The target is a cupin type-1 domain-containing protein from leotiomyceta.

Target sequence: MILSTLAYQNRLSKPKMPLQTPEEYHIHTATPHVPNSRLPVLIYRSVLPLPPNEKEGEKDTATSDSASNHPSSEEDERSPASLAADAARQAIEANHWYYGGIFKSYWAHHFHSVTHECYAVVAGRRVEVDLGTGDVIVLPAGVSHCSVTSEGGYEYLGLYPEGSPKYDNNFCKAGEEETRMKAETARKVPVPEWDPIFGHKGPLYGIWNTSCTHEG

Starting minibinder: GVYEVEVDGVSMIFAVDDDDDDPDYNTFFMFDEDGEEVMNMIRRADDDLDVFNADDIELLETVQLDDNLTAEVYAVEFNDGAEFYLLRIRR

Co-folded model of the target and the binder:
């Protein structure tokens, strides 16, 4: 009884990290050059596995030098960021989102019309939308985005629902008619059954299907 | 290091991170017509350029940056008429 109660209270007193509910940002209004979406942008806070080095970031004390002198094998090409990227990729690919690359910056505003996209932040932070290491943002097809200001060697993975076509690049320069056609393409992109963080029929699925089938 | 490449009178200045020395990956930059950097990313070296999904990709010039690095400079055009310079930095 006491042991079970302590374990139960310990789980309840932790920060609300596995809330199963990402933050939602609703950006419905199209502009002449950007479709946007009725699906909300989703932000998952502190959901990625951290590399062991990062979780033990209080290691500036030289308690044992043998741990800091680990062999330079192939698993340590990009030190903490490379390890974080591998872990994040494996976690999200297990949820049926495929890996599309590592980004450091993307100042040009752009959107994809044929697929949804998620960014997994593996190093540093983005300033304008407060995203830090361990956060994931999911961008519906049609929502324009860019990164303008970042700190600490900002790096993120791009991942896409399995079965999606390779993303198109739209830099918000098309005329209004072409933009409306891209909006229709974006509207037809299916809602994934697999949440990139929480798996089959997780929060993304529920939120986005409610947004798709709502009665105005 | 910091490097400069000039193509068609456009000067493009960029920093290649010293920690990005893994030969299995290439560094990419994209610049607008005024030579302002608009993108920096890293992809596997065996990915080809069609991963950018541009309508048109044309090699303009290959520049030796130092003893170990070259920059391939491409003109790229996307379906919405956006045009950039794309640089692939390789060993």
């Amino acid at each position: 009884m006491i042991l079970s109660t302590l374990a139960y209270q310990n789980r309840l007193s932790k920060p609300k990290m596995p809330l199963q509910t990402p933050e939602e940002y609703h950006i419905h209004t199209a502009t002449p050059h950007v479709p946007n979406s009725r699906l909300p942008v989703l932000i998952y806070r502190s959901v990625l596995p951290l590399p062991p080095n990062e979780k033990e970031g209080e290691k500036d004390t030289a308690t044992s030098d043998s741990a800091s002198n680990h062999p330079s094998s192939e698993e340590d090409e990009r030190s903490p960021a490379s390890l974080a990227a591998d872990a994040a990729r494996q976690a999200i690919e297990a949820n049926h989102w495929y890996y599309g690359g590592i980004f450091k910056s993307y100042w040009a505003h752009h959107f994809h019309s044929v697929t949804h996209e998620c960014y997994a932040v593996v190093a540093g932070r983005r300033v304008e939308v407060d995203l830090g290491t361990g956060d994931v943002i999911v961008l519906p097809a049609g929502v324009s985005h860019c990164s303008v200001t970042s700190e600490g060697g900002y790096e993120y993975l791009g991942l896409y629902p399995e079965g999606s076509p390779k993303y198109d690049n739209n830099f918000c320069k098309a005329g209004e008619e072409e933009t409306r056609m891209k909006a229709e393409t974006a509207r037809k992109v299916p809602v994934p059954e697999w949440d990139p963080i929480f798996g089959h029929k997780g929060p993304l699925y529920g939120i986005w299907n409610t947004s798709c089938t709502h009665e105005g | 290091g910091v490097y400069e490449v000039e193509v068609d009178g456009v000067s493009m200045i960029f920093a290649v991170d010293d920690d990005d020395d893994d030969p299995d990956y290439n560094t990419f930059f994209m610049f607008d017509e005024d030579g302002e950097e608009v993108m920096n990313m890293i992809r596997r070296a065996d990915d080809d350029l069609d991963v950018f999904n541009a309508d048109d990709i044309e090699l303009l010039e290959t520049v030796q940056l130092d003893d170990n690095l070259t920059a391939e400079v491409y003109a790229v055009e996307f379906n919405d008429g956006a045009e950039f310079y794309l640089l692939r930095i390789r060993r």

All structures here are generated by a model, and every effect on binding is predicted from them, not measured.

The first candidate carries D22->E and R43->N. In the starting binder, D22 has no lasting contact, while R43 hydrogen-bonds to the backbone of target G100. Predicted affinity is higher, and this becomes the reference. E22 grazes target R78, N43 lies lightly against G100 and G101, and binder V51 gains a backbone hydrogen bond to target Y167. The smaller side chain at 43 may let its loop settle, though either mutation could be responsible.

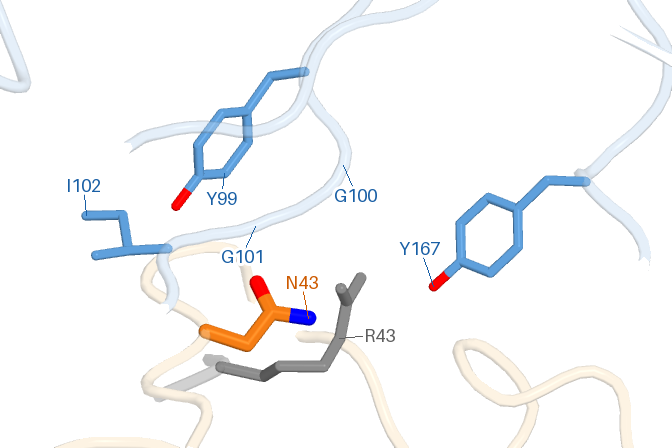
R43->N near target G100 and G101, with the old side chain gray, the new one orange and target residues blue. Here and below, any dashes link polar atoms that lie close in one sampled model; the discussion ignores those that don't recur across predictions.

Next come M30->F and N53->M. Binder M30 rests on target F171, and N53 hydrogen-bonds to the Y167 backbone. The pair is expected to hurt and is dropped. Both new side chains only brush the target. Methionine cannot replace the amide's hydrogen bond, and a rigid ring may fit beside F171 less easily than a flexible chain.

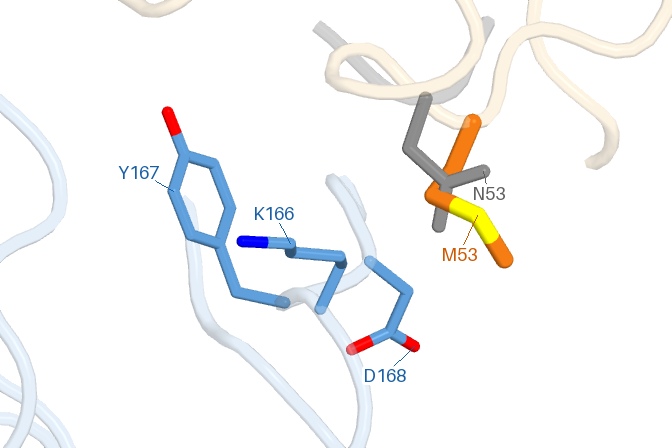
N53->M beside target K166, Y167 and D168.

N40->Q and N43->Q lengthen two binder amides. N40 pairs backbone to backbone with target strand residues K104 and S105, while N43 skims G100 and G101. The predicted effect is negative. Q40 keeps the pairing and Q43 reaches a hydrogen bond with target Y167, so the contacts do not explain the decline.

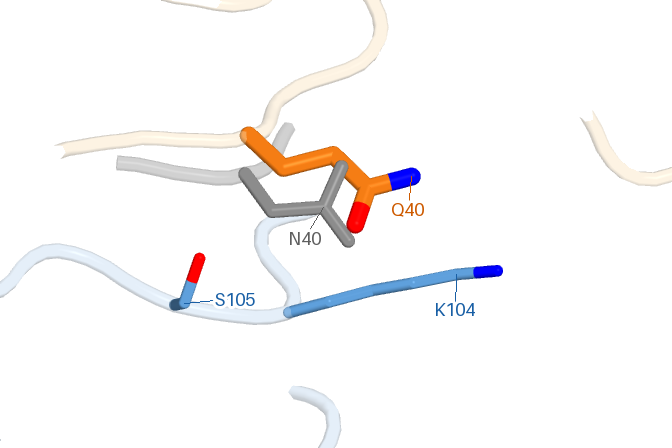
N40->Q with target K104 and S105.

D19->K and A45->M alter binder loop residues that have no regular target partner. Predicted affinity is about the same, and the reference stays. M45 lies against target Y99. K19 forms a salt bridge with target E155 but also approaches K104, and binder D20 nears E155, so attraction and repulsion may cancel.

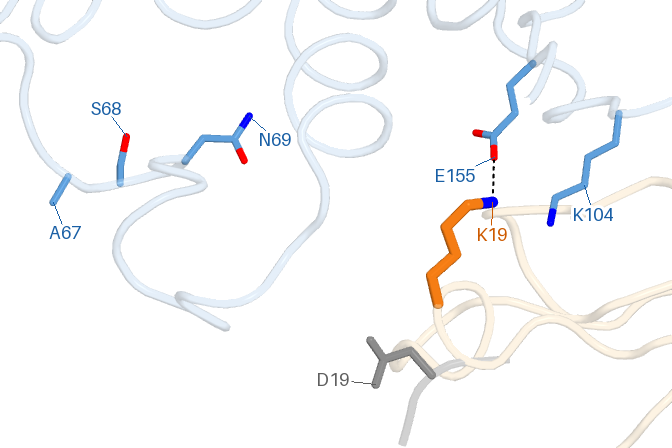
D19->K near target K104 and E155.

Another candidate combines M39->H and R44->T. M39, on the binder's pairing strand, nestles against target F103 and Y106, and R44 leans on Y99. The mutations are predicted to destabilize the complex. H39 keeps Y106 and hydrogen-bonds to the S105 backbone but leaves F103, while T44 hardly reaches Y99. Reduced coverage of these aromatic rings is a plausible cost.

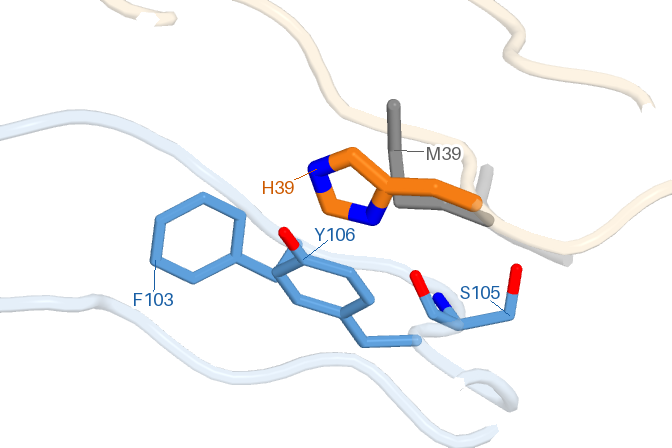
M39->H among target F103, S105 and Y106.

With R44->K and F78->M, the binder changes its contact with target Y99 and a ring that lies on N169 and F171. This is expected to be a weaker binder. K44 finds no stable partner, and M78 retains only F171. Lysine preserves the charge, but the flat surfaces of arginine and phenylalanine may be what suits these sites.

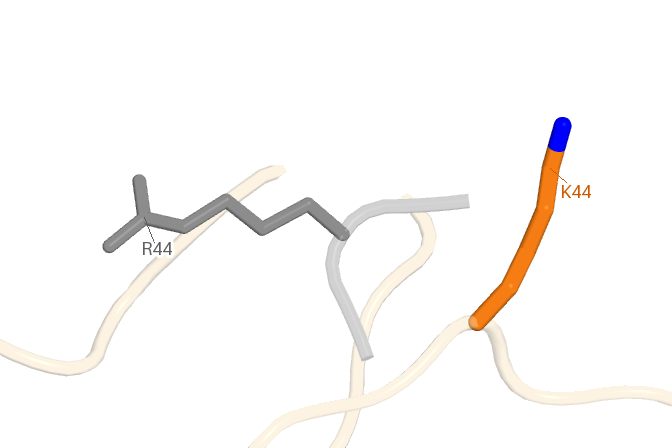
R44->K, with the old binder laid onto the new pose.

E22->Y and V51->L replace a binder residue grazing target R78 and one whose backbone bonds to Y167. No real change in affinity is predicted, so neither is kept. Y22 settles against target S82 and I102, and L51 preserves the backbone bond. The added contacts bring no evident net benefit.

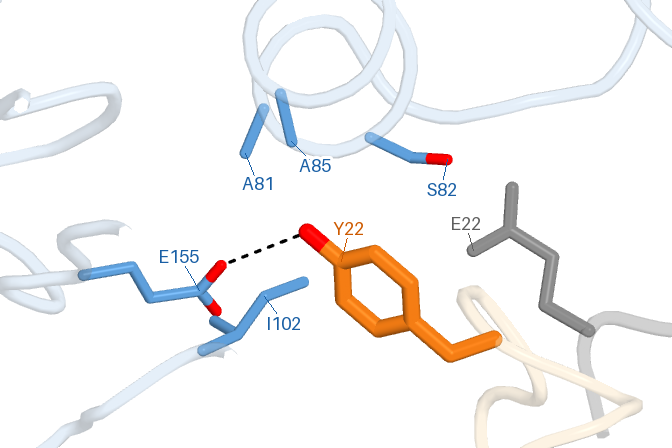
E22->Y near target S82 and I102.

Now take M39->W with V51->I, where binder M39 covers target F103 and Y106 and V51 bonds to Y167. Predicted affinity is lower. W39 keeps both aromatic partners and adds N169, while I51 loses the bond and touches only lightly. The bulky indole may shift the neighboring binder loop, but its effect is not isolated.

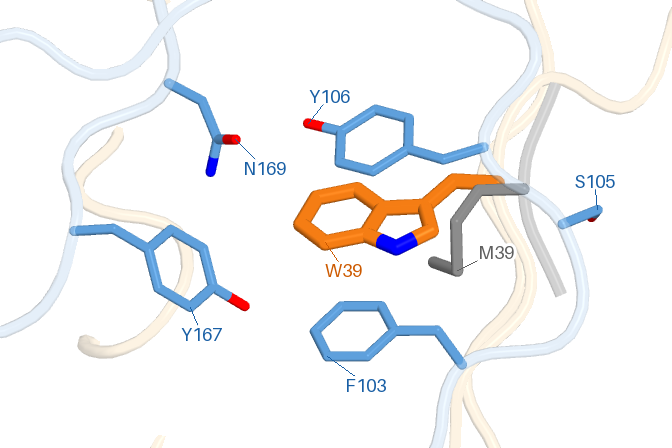
M39->W among target F103, Y106 and N169.

N40->A and F78->L shrink two binder side chains, the first lying along target K104 and the second on N169 and F171. The combination is expected to hurt. A40 maintains the strand pairing without resting on K104, L78 loses N169, and binder D80 gives up its hold on N170 and C172. Thinner packing probably contributes.

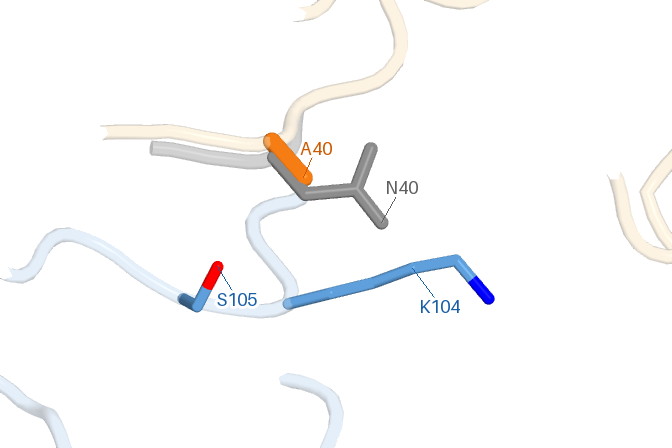
N40->A opposite target K104 and S105.

M39->I and V51->I put isoleucine at the binder positions touching target F103 and Y106, and Y167, respectively. The predicted effect is negative. I39 reaches only Y106, I51 trades its hydrogen bond for packing on K166, and binder M30 leaves F171. A new salt bridge from binder D46 to K166 apparently cannot compensate.

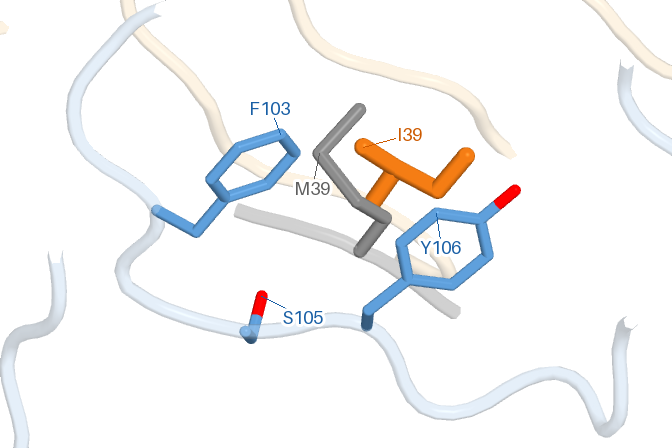
M39->I beside target F103 and Y106.

M39->W returns alongside R44->Q, changing the binder's contacts with target F103, Y106 and Y99. A weaker binder is expected. W39 again covers both of its rings, whereas Q44 lets go of Y99. Every replacement of R44 has weakened that contact, which suggests it matters, although tryptophan may carry its own penalty.

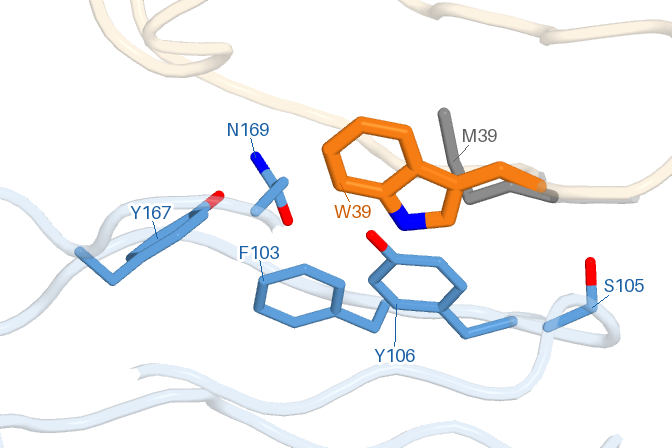
M39->W with target F103, Y106 and Y167.

The next mutations are I42->M and D80->V. Binder I42 pairs with the backbone of target I102. D80 fits against the target loop from N170 to A174, hydrogen-bonding to the F171 and C172 backbone. Predicted affinity falls. M42 keeps the pairing and adds packing, but V80 merely grazes K173. Valine cannot accept hydrogen bonds from backbone NH groups as a carboxylate does, making it the likelier cause.

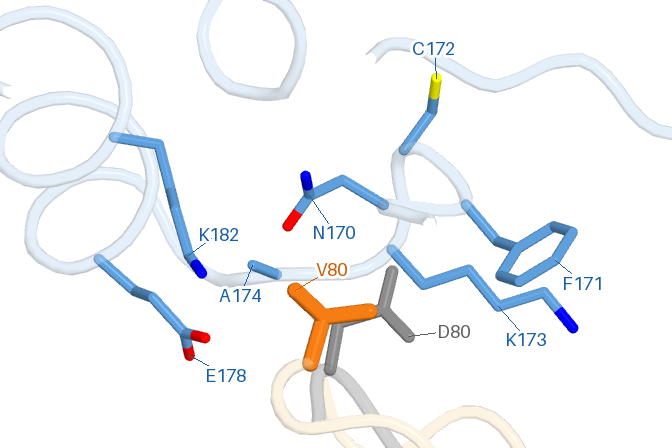
D80->V at the target loop from N170 to A174.

M39->Q is paired with N79->L. Binder M39 sits on target F103 and Y106, and N79 faintly touches N169, N170, E178 and K182. The pair is predicted to destabilize the complex. Q39 loses F103, and L79 makes no consistent contact. Polar glutamine probably suits the aromatic patch less well than methionine.

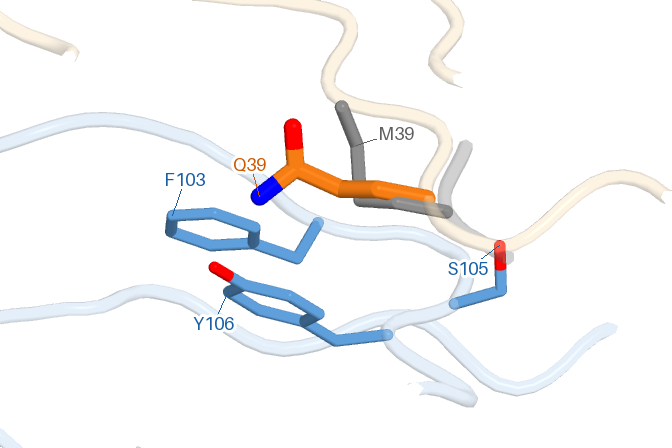
M39->Q near target F103 and Y106.

D19->E accompanies D80->V, changing an unengaged binder residue and the one gripping the backbone of target F171 and C172. Again the predicted effect is negative. E19 hydrogen-bonds to target S79 and binder E22 forms a salt bridge with R89, yet V80 loses the grip as before. The same result with a different companion mutation points toward the missing aspartate.

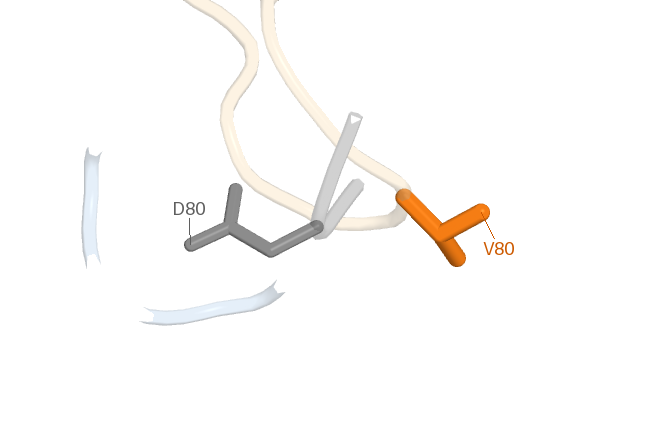
D80->V, with the old binder superimposed on the new pose.

Consider N40->E with V51->S. Binder N40 pairs with target K104 and S105, and the V51 backbone bonds to Y167. Predicted affinity is much higher, and this becomes the reference. E40 retains the old contacts, while S51 only brushes K166 and Y167, so the bond to Y167 appears dispensable. Binder N43 and A45 gain backbone hydrogen bonds to target Y99 and G100, and M30 reaches Y106. The extended pairing may explain the gain, perhaps aided by a negative charge near K104, but neither mutation can be credited alone.

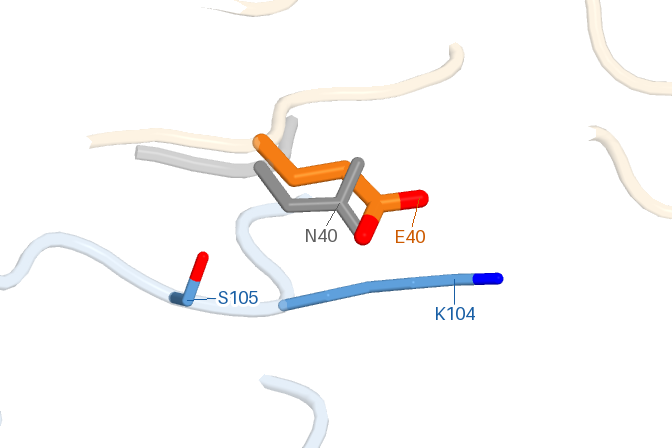
N40->E alongside target K104 and S105.

V38->T and D80->E are made on this reference. Binder V38 pairs with target W107, and D80 bonds to the backbone of F171, C172 and K173. The mutations are expected to hurt badly. T38 keeps its pairing and E80 holds most of the loop, but the bond to K173 disappears, as does binder A82's contact there. Glutamate may be too long, though these modest changes hardly explain so large a drop.

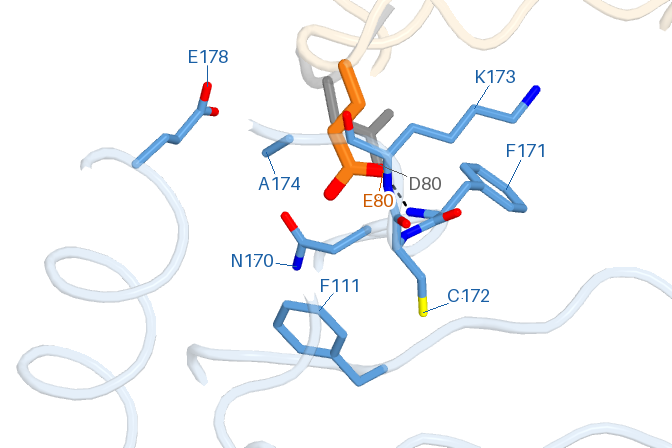
D80->E against target F171, C172 and K173.

I42->R comes with D47->E. Binder I42 pairs with target I102 and lies against both I102 and K104, while D47 is unengaged. This is expected to be a far weaker binder. E47 stays free, and R42 forms a salt bridge with target E155 but loses K104. Binder M39 leaves F103, and N43 loses its bond to Y99. A long, positive side chain beside K104 may unsettle the strand, despite a new salt bridge from binder E40 to that lysine.

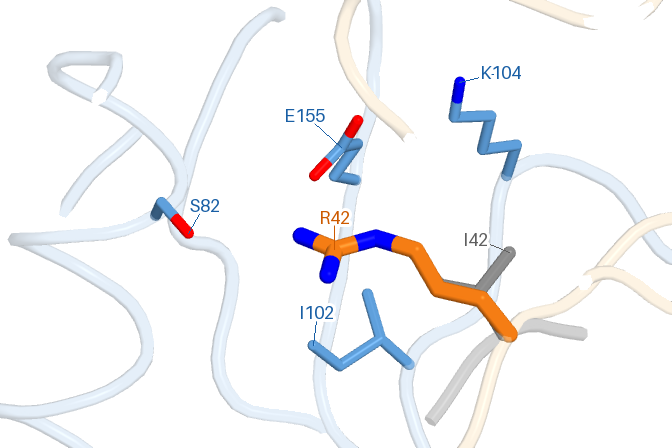
I42->R among target I102, K104 and E155.

F78->E and A82->S make the binder more polar where F78 meets target N169 and F171, and A82 meets F171 and K173. Predicted affinity is much lower. E78 keeps both partners and the serine still touches F171, but binder M30 and D80 stop packing there, and F52 loses its bond to N169. Polar groups probably disrupt the hydrophobic cluster around F171.

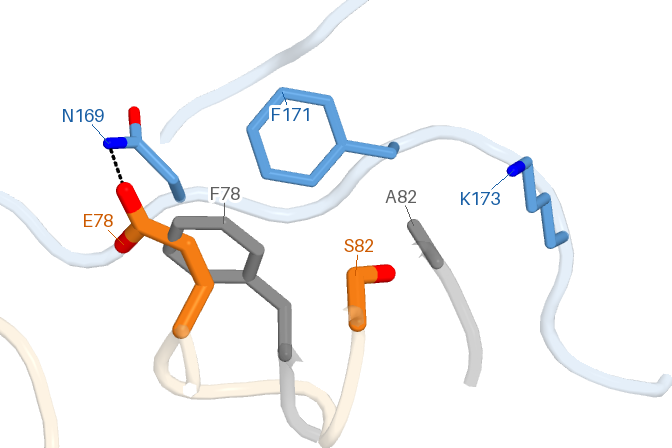
F78->E and A82->S around target N169, F171 and K173.

The best design overall carries D22->E, N40->E, R43->N and V51->S. It is predicted to bind far better than the starting binder, with a confidently modelled interface.

Final sequence: GVYEVEVDGVSMIFAVDDDDDEPDYNTFFMFDEDGEEVMEMINRADDDLDSFNADDIELLETVQLDDNLTAEVYAVEFNDGAEFYLLRIRR

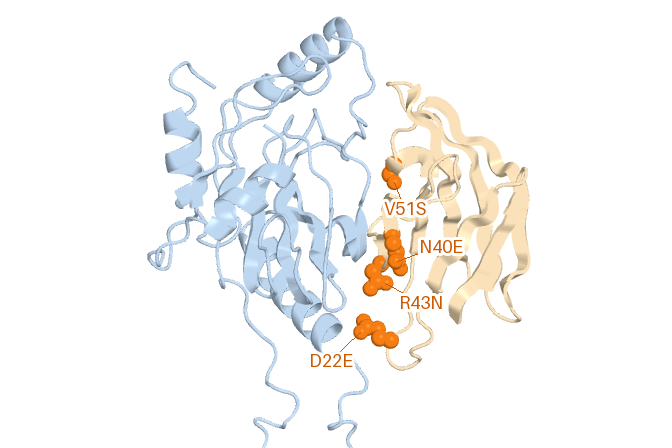
The final complex, with the target pale blue, the binder pale orange and the mutated side chains as orange spheres.

The predictions favor a binder that pairs its backbone along target Y99 to W107 through positions 38 to 45. Along that stretch they favor methionines at 39 and 41 against the target's aromatic rings, glutamate at 40 beside K104, isoleucine at 42 on I102, asparagine at 43 and arginine at 44. Around target F171 they favor nonpolar M30, F78, A82 and F84, with a short aspartate at 80 bonding to the loop backbone. At the edges, the best design has E22 in a salt bridge with target R78, a small serine at 51 and N53 bonded to Y167.

Because the mutations come in pairs, these individual preferences remain inferences. The predictions argue against polar groups in the F171 cluster, arginine at 42 and replacing M39 or D80, and they give little reward for extra peripheral contacts.